Client: What is the target, and what are we starting from?

Consultant: The target is a cupin type-2 domain-containing protein from the Terrabacteria group; cupins are small beta-barrel proteins. The binder is a nanobody. All structures here are computed, and each stated effect on binding comes from a computed interface score, not an experiment.

Client: Here are both sequences, each numbered sequentially from its first residue.

Target: MILNSEAIKPFDFDGLSIRDFTATLNTSSSLAHIRVLPHTSHRRAWSKESDKYYYVISGQLQFVLDAVEYTLKAGDVCIVSQGHKFSYANTTETPVDLLLIHTPKFNIDAEIFDE
Starting nanobody: QVQLVESGGGLVQPGGSLRLSCAASGSISDDIINGWYRQAPGKQRELVAHIFGGGYTKYADSVKGRFTISRDNAKNTVYLQMNSLKPEDTAVYYCNEVPSSSYWRILGGDIAGSSWGQGTQVTVSS

Predicted complex (target, then binder):
């Protein structure tokens, strides 16, 4: 199966632009593209069910995993194991592009967010 | 405030099916989160289903596998297909919508600021 990125419309999630290629598919894992605009952040969260693989396609991202801060650049990966808490922010003036994989497949009912 | 009008309720036997519709006065888009809630006599209003941008859906445990939320953005209409109905599904059903900027609040169960119409009665009785 081939999916053209332009056939998958992005949606807004709290200022993040998300294109989920697997949202309507019955796959064992999820794959999505996220664009993080300058000065946009993802609030602290964790998954009850899935490991998350964040691959930085382009740009520089401040990533907090288990209360430890990291600076990720293009080509870097952050693996957020099930139950581990994370947040991130784009503190730069250029967009950051991320590839995100969930395994097992993203389940919105399993996502827990801080206020 | 957006005006929402629910329809399609009625009396049905256990195991039967109904399809609820929610006509929205404003445009429905992937930047809007739509939901169905229900309220049985003497109970609090509870989530039945949400549909989010990107096609994500969230269901109450009691309806998973039996109910399907969908929407038709061209018709400004949200649907709830209810199959395998049980007497405990008897309630008044309400729809709502919120901007995607409220996404994290909806994941946390916060429905503050929603406007509720008259609803549509669903009665499941043998």
């Amino acid at each position: 199966m081939i999916l053209n990125s332009e056939a998958i419309k992005p949606f807004d999630f709290d200022g993040l632009s998300i294109r989920d290629f697997t949202a309507t598919l019955n796959t064992s894992s999820s794959l999505a593209h996220i664009r993080v605009l300058p000065h946009t952040s993802h609030r602290r969260a964790w998954s009850k069910e899935s490991d998350k693989y964040y691959y930085v396609i382009s740009g520089q991202l401040q990533f907090v995993l288990d209360a430890v801060e990291y600076t990720l650049k293009a080509g870097d990966v952050c693996i957020v194991s099930q139950g581990h808490k994370f947040s991130y922010a784009n503190t730069t003036e250029t967009p950051v592009d991320l590839l995100l994989i969930h395994t097992p497949k993203f389940n919105i009912d399993a996502e827990i967010f801080d206020e | 405030q957006v005006q929402l009008v629910e329809s399609g309720g009625g009396l049905v036997q256990p195991g039967g099916s109904l399809r609820l519709s929610c006509a929205a006065s404003g445009s429905i888009s992937d930047d809007i989160i739509n939901g169905w809630y229900r309220q049985a006599p003497g109970k609090q209003r509870e989530l039945v289903a949400h549909i989010f941008g990107g096609g994500y859906t969230k269901y109450a445990d009691s309806v998973k596998g039996r109910f399907t939320i969908s929407r038709d953005n061209a018709k400004n209409t949200v649907y709830l297909q209810m199959n395998s109905l049980k007497p405990e599904d008897t309630a008044v059903y309400y729809c709502n919508e919120v901007p995607s900027s409220s996404y994290w609040r909806i994941l946390g169960g916060d429905i503050a600021g929603s406007s509720w119409g008259q609803g549509t009665q669903v009665t499941v009785s043998s």

Client: Where on the target is the site?

Consultant: It joins the strand residues F11, D12, F13 and D20 to the C-terminal stretch from F106 to E115, with D14, G15, A23, T24 and R43 in nearby loops. Greasy side chains (F11, F13, I108, F113) sit among many acidic ones, and R43 is the positive exception.

Client: Start with CDR2. What does G54P do?

Consultant: Predicted binding is stronger, so this mutant becomes the template. The starting design has no pose the prediction trusts, so there are no old contacts to compare. In the mutant, the binder's P54 rests against the target's F11 and A23. Proline offers a nonpolar surface that glycine lacks, which probably suits these two residues.

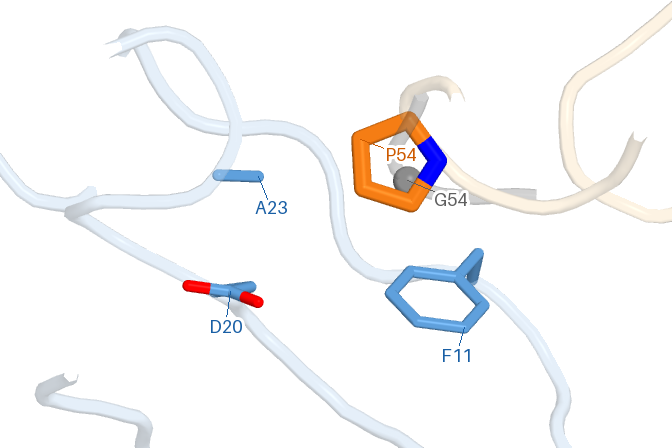
Close-up of G54P, with the old side chain in gray, the new one in orange and the target's F11, D20 and A23 in blue. Here and below, any dashes link polar atoms that lie close in one sampled model; a bond that most other predictions lack is treated as absent in the text.

Client: Next, Y59R, also in CDR2. D109 is nearby, so does a positive charge matter?

Consultant: Predicted binding is about the same, and the template stays. Y59 only grazes the target's D109, and R59 does no more. The opposite charges could attract, but no salt bridge appears, which may be why nothing changes.

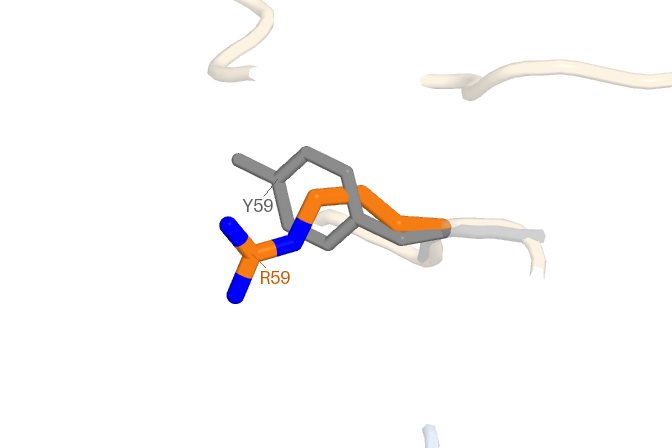
Close-up of Y59R, where no target residue is close enough to be drawn.

Client: What about a triple mutant, D30V in CDR1, Y56M in CDR2 and W104Q in CDR3?

Consultant: Predicted binding is far weaker, and the template is kept. In the template, D30 lightly meets F11, Y56 lies against F11, F106 and I108 while hydrogen-bonding to D20, and W104 covers D14, R43 and E115. The mutant has no reliable pose, so its contacts can't be read. Methionine has no hydroxyl to replace tyrosine's, which may contribute, but the three substitutions can't be separated.

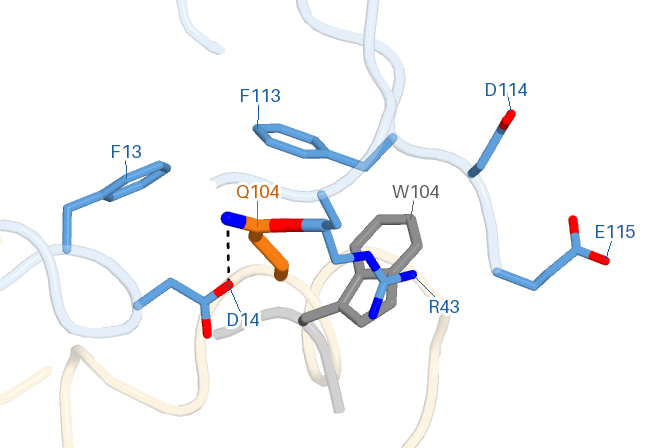
Close-up of W104Q, with the target's F13, D14, R43, F113, D114 and E115.

Client: And Y59Q + S101Q, in CDR2 and CDR3?

Consultant: There is essentially no change in predicted binding, so the template stands. Q59 still just reaches D109. S101 has slight contact with D12 and D14, and Q101 keeps only the D12 part. The neighbouring K58 loses its salt bridge with D109, yet the prediction hardly moves. Both positions probably sit at the edge of the interface, where swapping one polar side chain for another costs little.

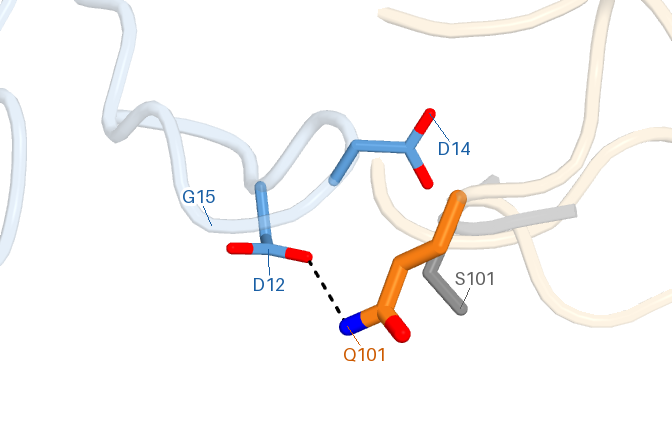
Close-up of S101Q, with the target's D12, D14 and G15.

Client: Now D31S in CDR1 with S100K in CDR3.

Consultant: The pair is predicted to impair binding severely, and the template remains. The side chains of D31 and S100 both hydrogen-bond to the backbone of the target's D12. The mutant gives no dependable pose, so neither bond can be confirmed. Lysine is much larger than serine and may not fit the same spot, but this pair alone can't say which substitution does the damage.

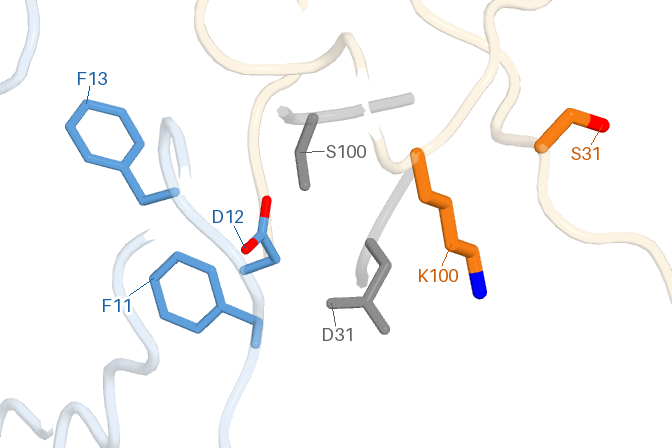
Close-up of D31S and S100K, laid onto the earlier design's pose, with the target's F11, D12 and F13.

Client: Then what does S100K do alone?

Consultant: Predicted binding is again far weaker, and the template is unchanged. This isolates the substitution: S100K is enough to remove the trusted pose, and with it any sign of the side-chain bond to D12's backbone. Size is the likely problem, as a long lysine replaces a small serine. The effect of D31S by itself stays unknown.

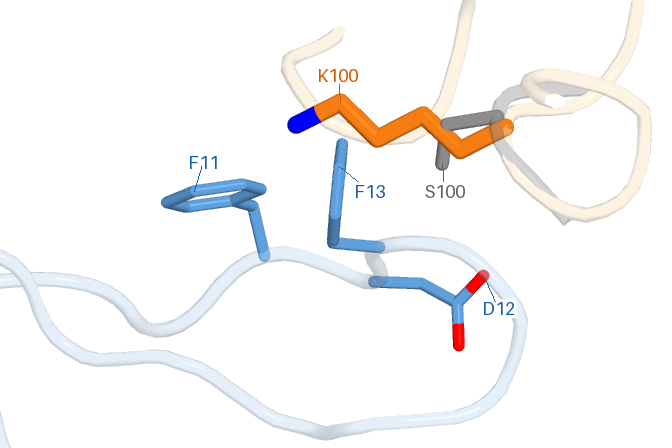
Close-up of S100K, laid onto the earlier design's pose, with the target's F11, D12 and F13.

Client: Does the charge on D30 matter? Try D30N.

Consultant: Predicted binding holds level, so the template carries on. D30 touches F11 only lightly, and N30 does the same. The two side chains are close in size, and F11 offers no charge to pair with, so losing the negative charge probably matters little.

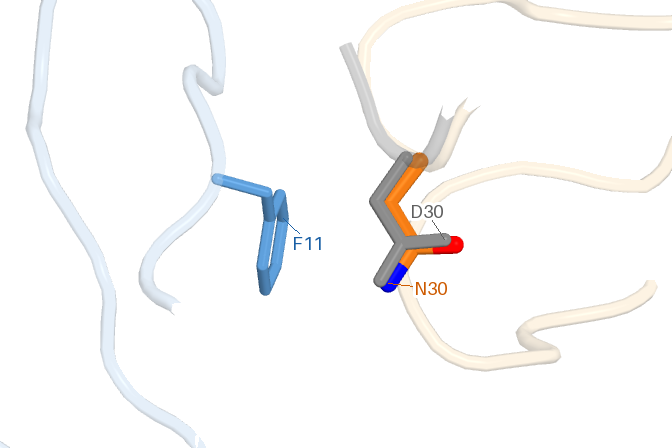
Close-up of D30N, with the target's F11.

Client: What about D31G + P54L?

Consultant: This mutant is predicted to bind far more weakly, and the template is retained. D31 holds D12's backbone through its side chain, and P54 lies on F11 and A23. No convincing pose survives. Glycine has no side chain to make the D31 bond, a plausible part of the loss. Leucine is as greasy as proline, so greasiness alone may not satisfy position 54, but the pair leaves that open.

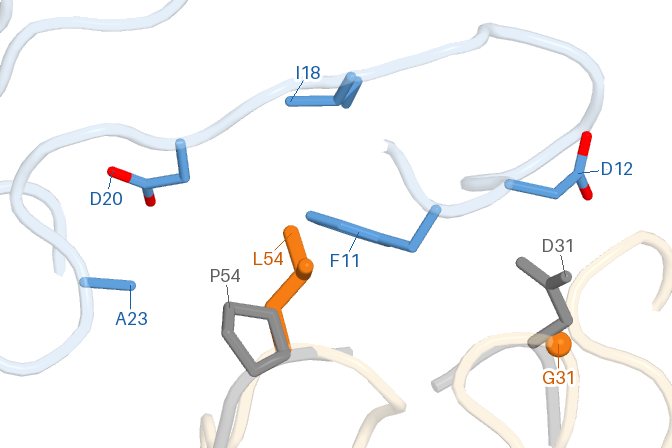
Close-up of D31G and P54L, laid onto the earlier design's pose, with the target's F11, D12, I18, D20 and A23.

Client: And Y103K + W104F, side by side in CDR3?

Consultant: Predicted binding is weaker, and the template stays put. Y103 sits against F13 and I108, while W104 covers D14, R43 and E115. The mutant has no pose worth reading. Lysine brings a charge to a greasy spot, which probably hurts at 103, though W104F may share the blame.

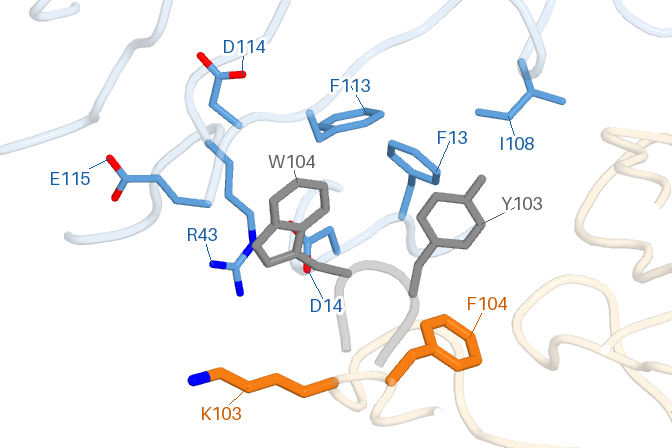
Close-up of Y103K and W104F, laid onto the earlier design's pose, with the target's F13, D14, R43, I108, F113, D114 and E115.

Client: Next, D31N in CDR1 with F52V in CDR2.

Consultant: The double mutant is predicted to improve binding, and it becomes the template. N31 keeps the side-chain hydrogen bond to D12's backbone. F52 lies on F13 and I108, whereas the smaller V52 keeps only F13. The listed contacts shrink slightly, so they don't explain the gain, and neither substitution can claim it.

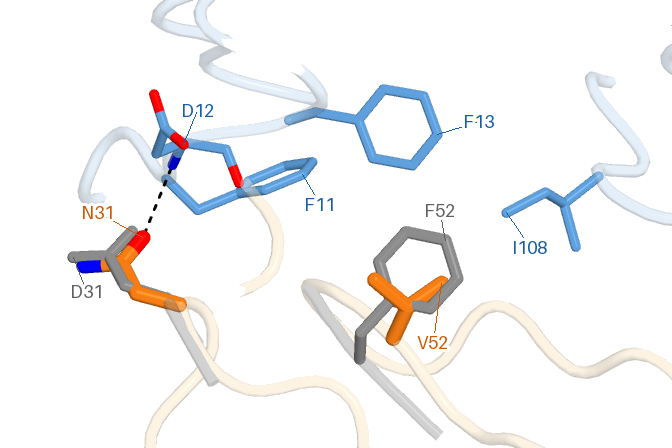
Close-up of D31N and F52V, with the target's F11, D12, F13 and I108.

Client: From that template, how about N31Y + T57I?

Consultant: Predicted binding is far weaker, so the template keeps its place. Y31 spreads over K9, P10, F11 and D12, and its side chain bonds to P10's backbone instead of D12's. I57 grazes I108 and D109 just as T57 does. S100 also loses its backbone-to-backbone bond with D14. Tyrosine's bulk may disturb this corner, so more contact at 31 is not automatically better, though T57I can't be excluded.

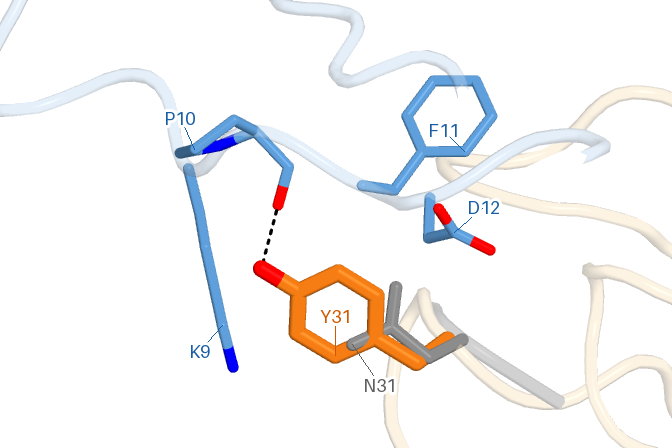
Close-up of N31Y, with the target's K9, P10, F11 and D12.

Client: And D30G + P54N + Y59T?

Consultant: The triple mutant is predicted to impair binding, and the template is kept. The binder settles into a different pose. D30 leaves F11, and G30 merely brushes D109. P54 gives up F11 and A23, while N54's side chain bonds to the backbone of I108 and E111. T59 has no steady contact. Polar asparagine can't supply proline's greasy surface, a possible reason, but the shifted pose blurs any assignment.

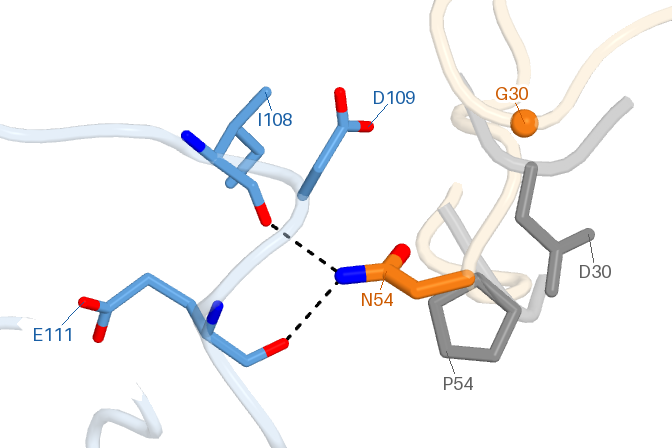
Close-up of D30G and P54N, with the old binder laid onto the new pose and the target's I108, D109 and E111.

Client: What about N31D + Y103F + A112G?

Consultant: Predicted binding is weaker, and the template does not change. D31 makes the same bond to D12's backbone as N31. F103 stays on F13 and I108 and adds F113, and W104 now leans on F13. Residue 112 has no steady contact either way. S100 loses its backbone bond with D14, but overall the contacts don't clearly explain the drop.

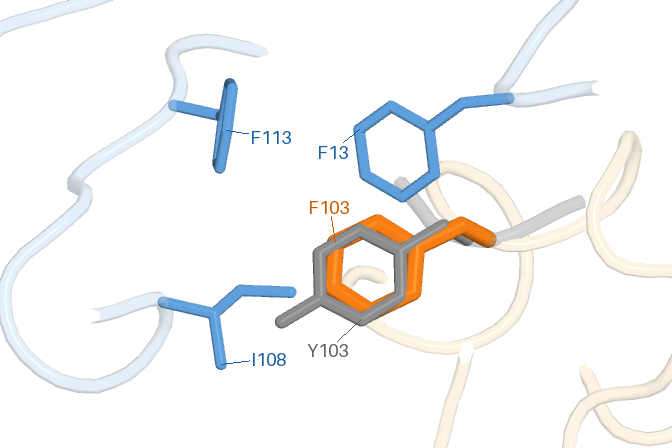
Close-up of Y103F, with the target's F13, I108 and F113.

Client: Now two CDR3 substitutions, W104T + G108F.

Consultant: Predicted binding is far stronger, and this mutant is the new template. W104 lies on D14 and R43. T104 still touches both, adds F113, and hydrogen-bonds to D14 and R43 through its side chain and to D14 through its backbone. G108 has no steady contact, while F108 covers R43, F113, D114 and E115. Threonine's hydroxyl suits the charged pair, and phenylalanine adds a greasy surface; together they probably drive the gain, in unknown shares.

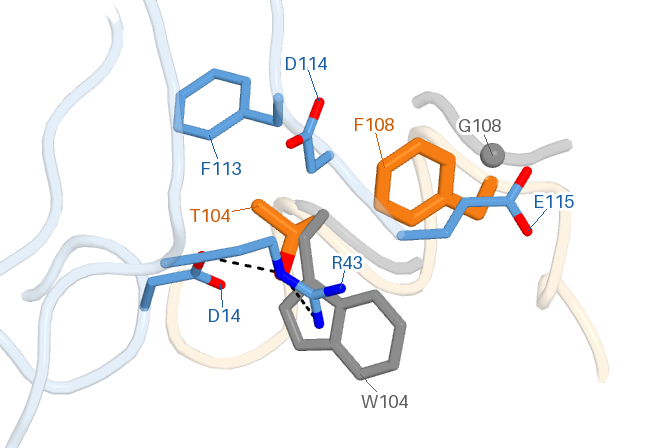
Close-up of W104T and G108F, with the target's D14, R43, F113, D114 and E115.

Client: On the new template, K58R + S102G + Y103S?

Consultant: Predicted binding is far weaker, so the template stays. R58 keeps K58's salt bridge with D109, and its side chain adds hydrogen bonds to the backbone of I108 and E111. G102 grazes D14 and G15, where S102 grazes D14 alone. S103, however, loses F13 and I108 and the backbone bond to D14. Losing the aromatic ring at 103 is the likeliest cause, though the substitutions come together.

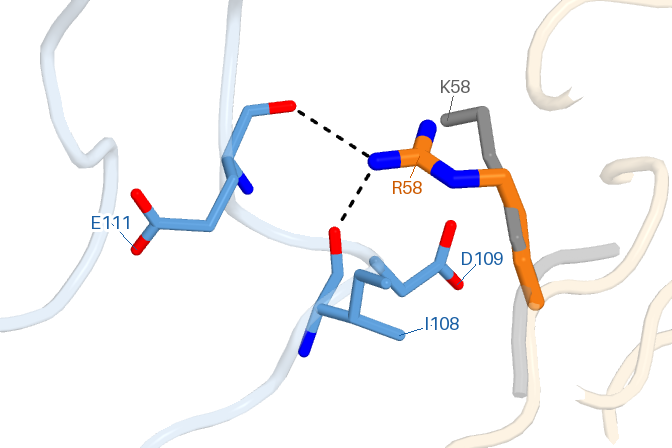
Close-up of K58R, with the target's I108, D109 and E111.

Client: And N31D + K58R + I111F?

Consultant: Predicted binding is stronger, and the mutant becomes the template. D31 repeats N31's contacts with F11 and D12's backbone. R58 keeps the salt bridge with D109 and adds side-chain bonds to the backbone of I108 and E111. Residue 111 has no steady contact before or after. Arginine can form more hydrogen bonds than lysine, so K58R is the likeliest contributor, but the trio isn't separated.

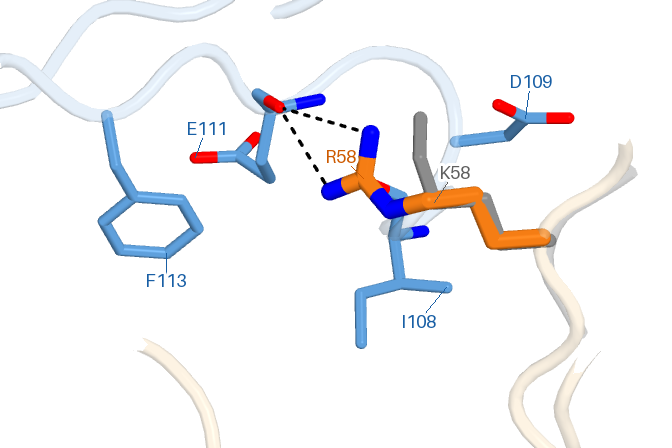
Close-up of K58R, with the target's I108, D109, E111 and F113.

Client: So which design is best overall?

Consultant: This last mutant, whose predicted binding is far stronger than the starting design's. It carries F52V, G54P, K58R, W104T, G108F and I111F, with D31 back to its original residue.

Final nanobody: QVQLVESGGGLVQPGGSLRLSCAASGSISDDIINGWYRQAPGKQRELVAHIVGPGYTRYADSVKGRFTISRDNAKNTVYLQMNSLKPEDTAVYYCNEVPSSSYTRILFGDFAGSSWGQGTQVTVSS

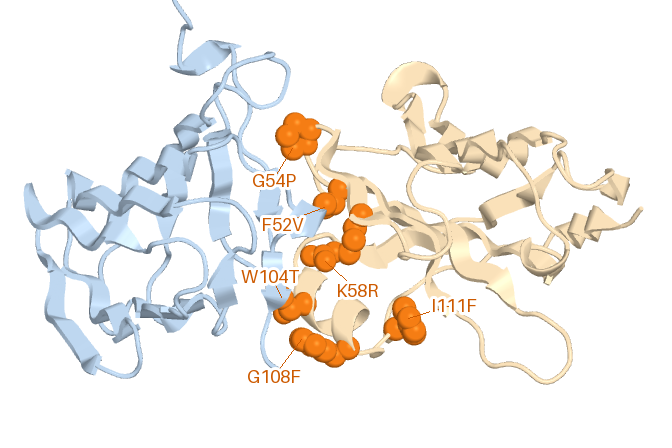
The whole final complex, with the target in pale blue, the binder in pale orange and the side chains that differ from the start as orange spheres.

Client: What does this target want from a binder?

Consultant: The predictions favor greasy or aromatic side chains over its greasy patches: P54 on F11 and A23, Y56 on F11, F106 and I108, Y103 on F13 and I108, and F108 by F113 and R43. Y56 also bonds to D20. Around these, they favor small or modest polar groups: S100 and D31 or N31 for D12's backbone, and T104 between D14 and R43. A positive charge at 58 suits D109, with arginine probably ahead of lysine, and the framework's K64 also pairs with D109.

Client: And what should we avoid?

Consultant: Lysine at 100 is the clearest warning, since it fails alone. Less certain, because other substitutions came along, are tyrosine or glycine at 31, leucine or asparagine at 54, and lysine or serine at 103. Position 59 tolerates arginine, and D30N changes little, so the predictions give less reason to spend effort there.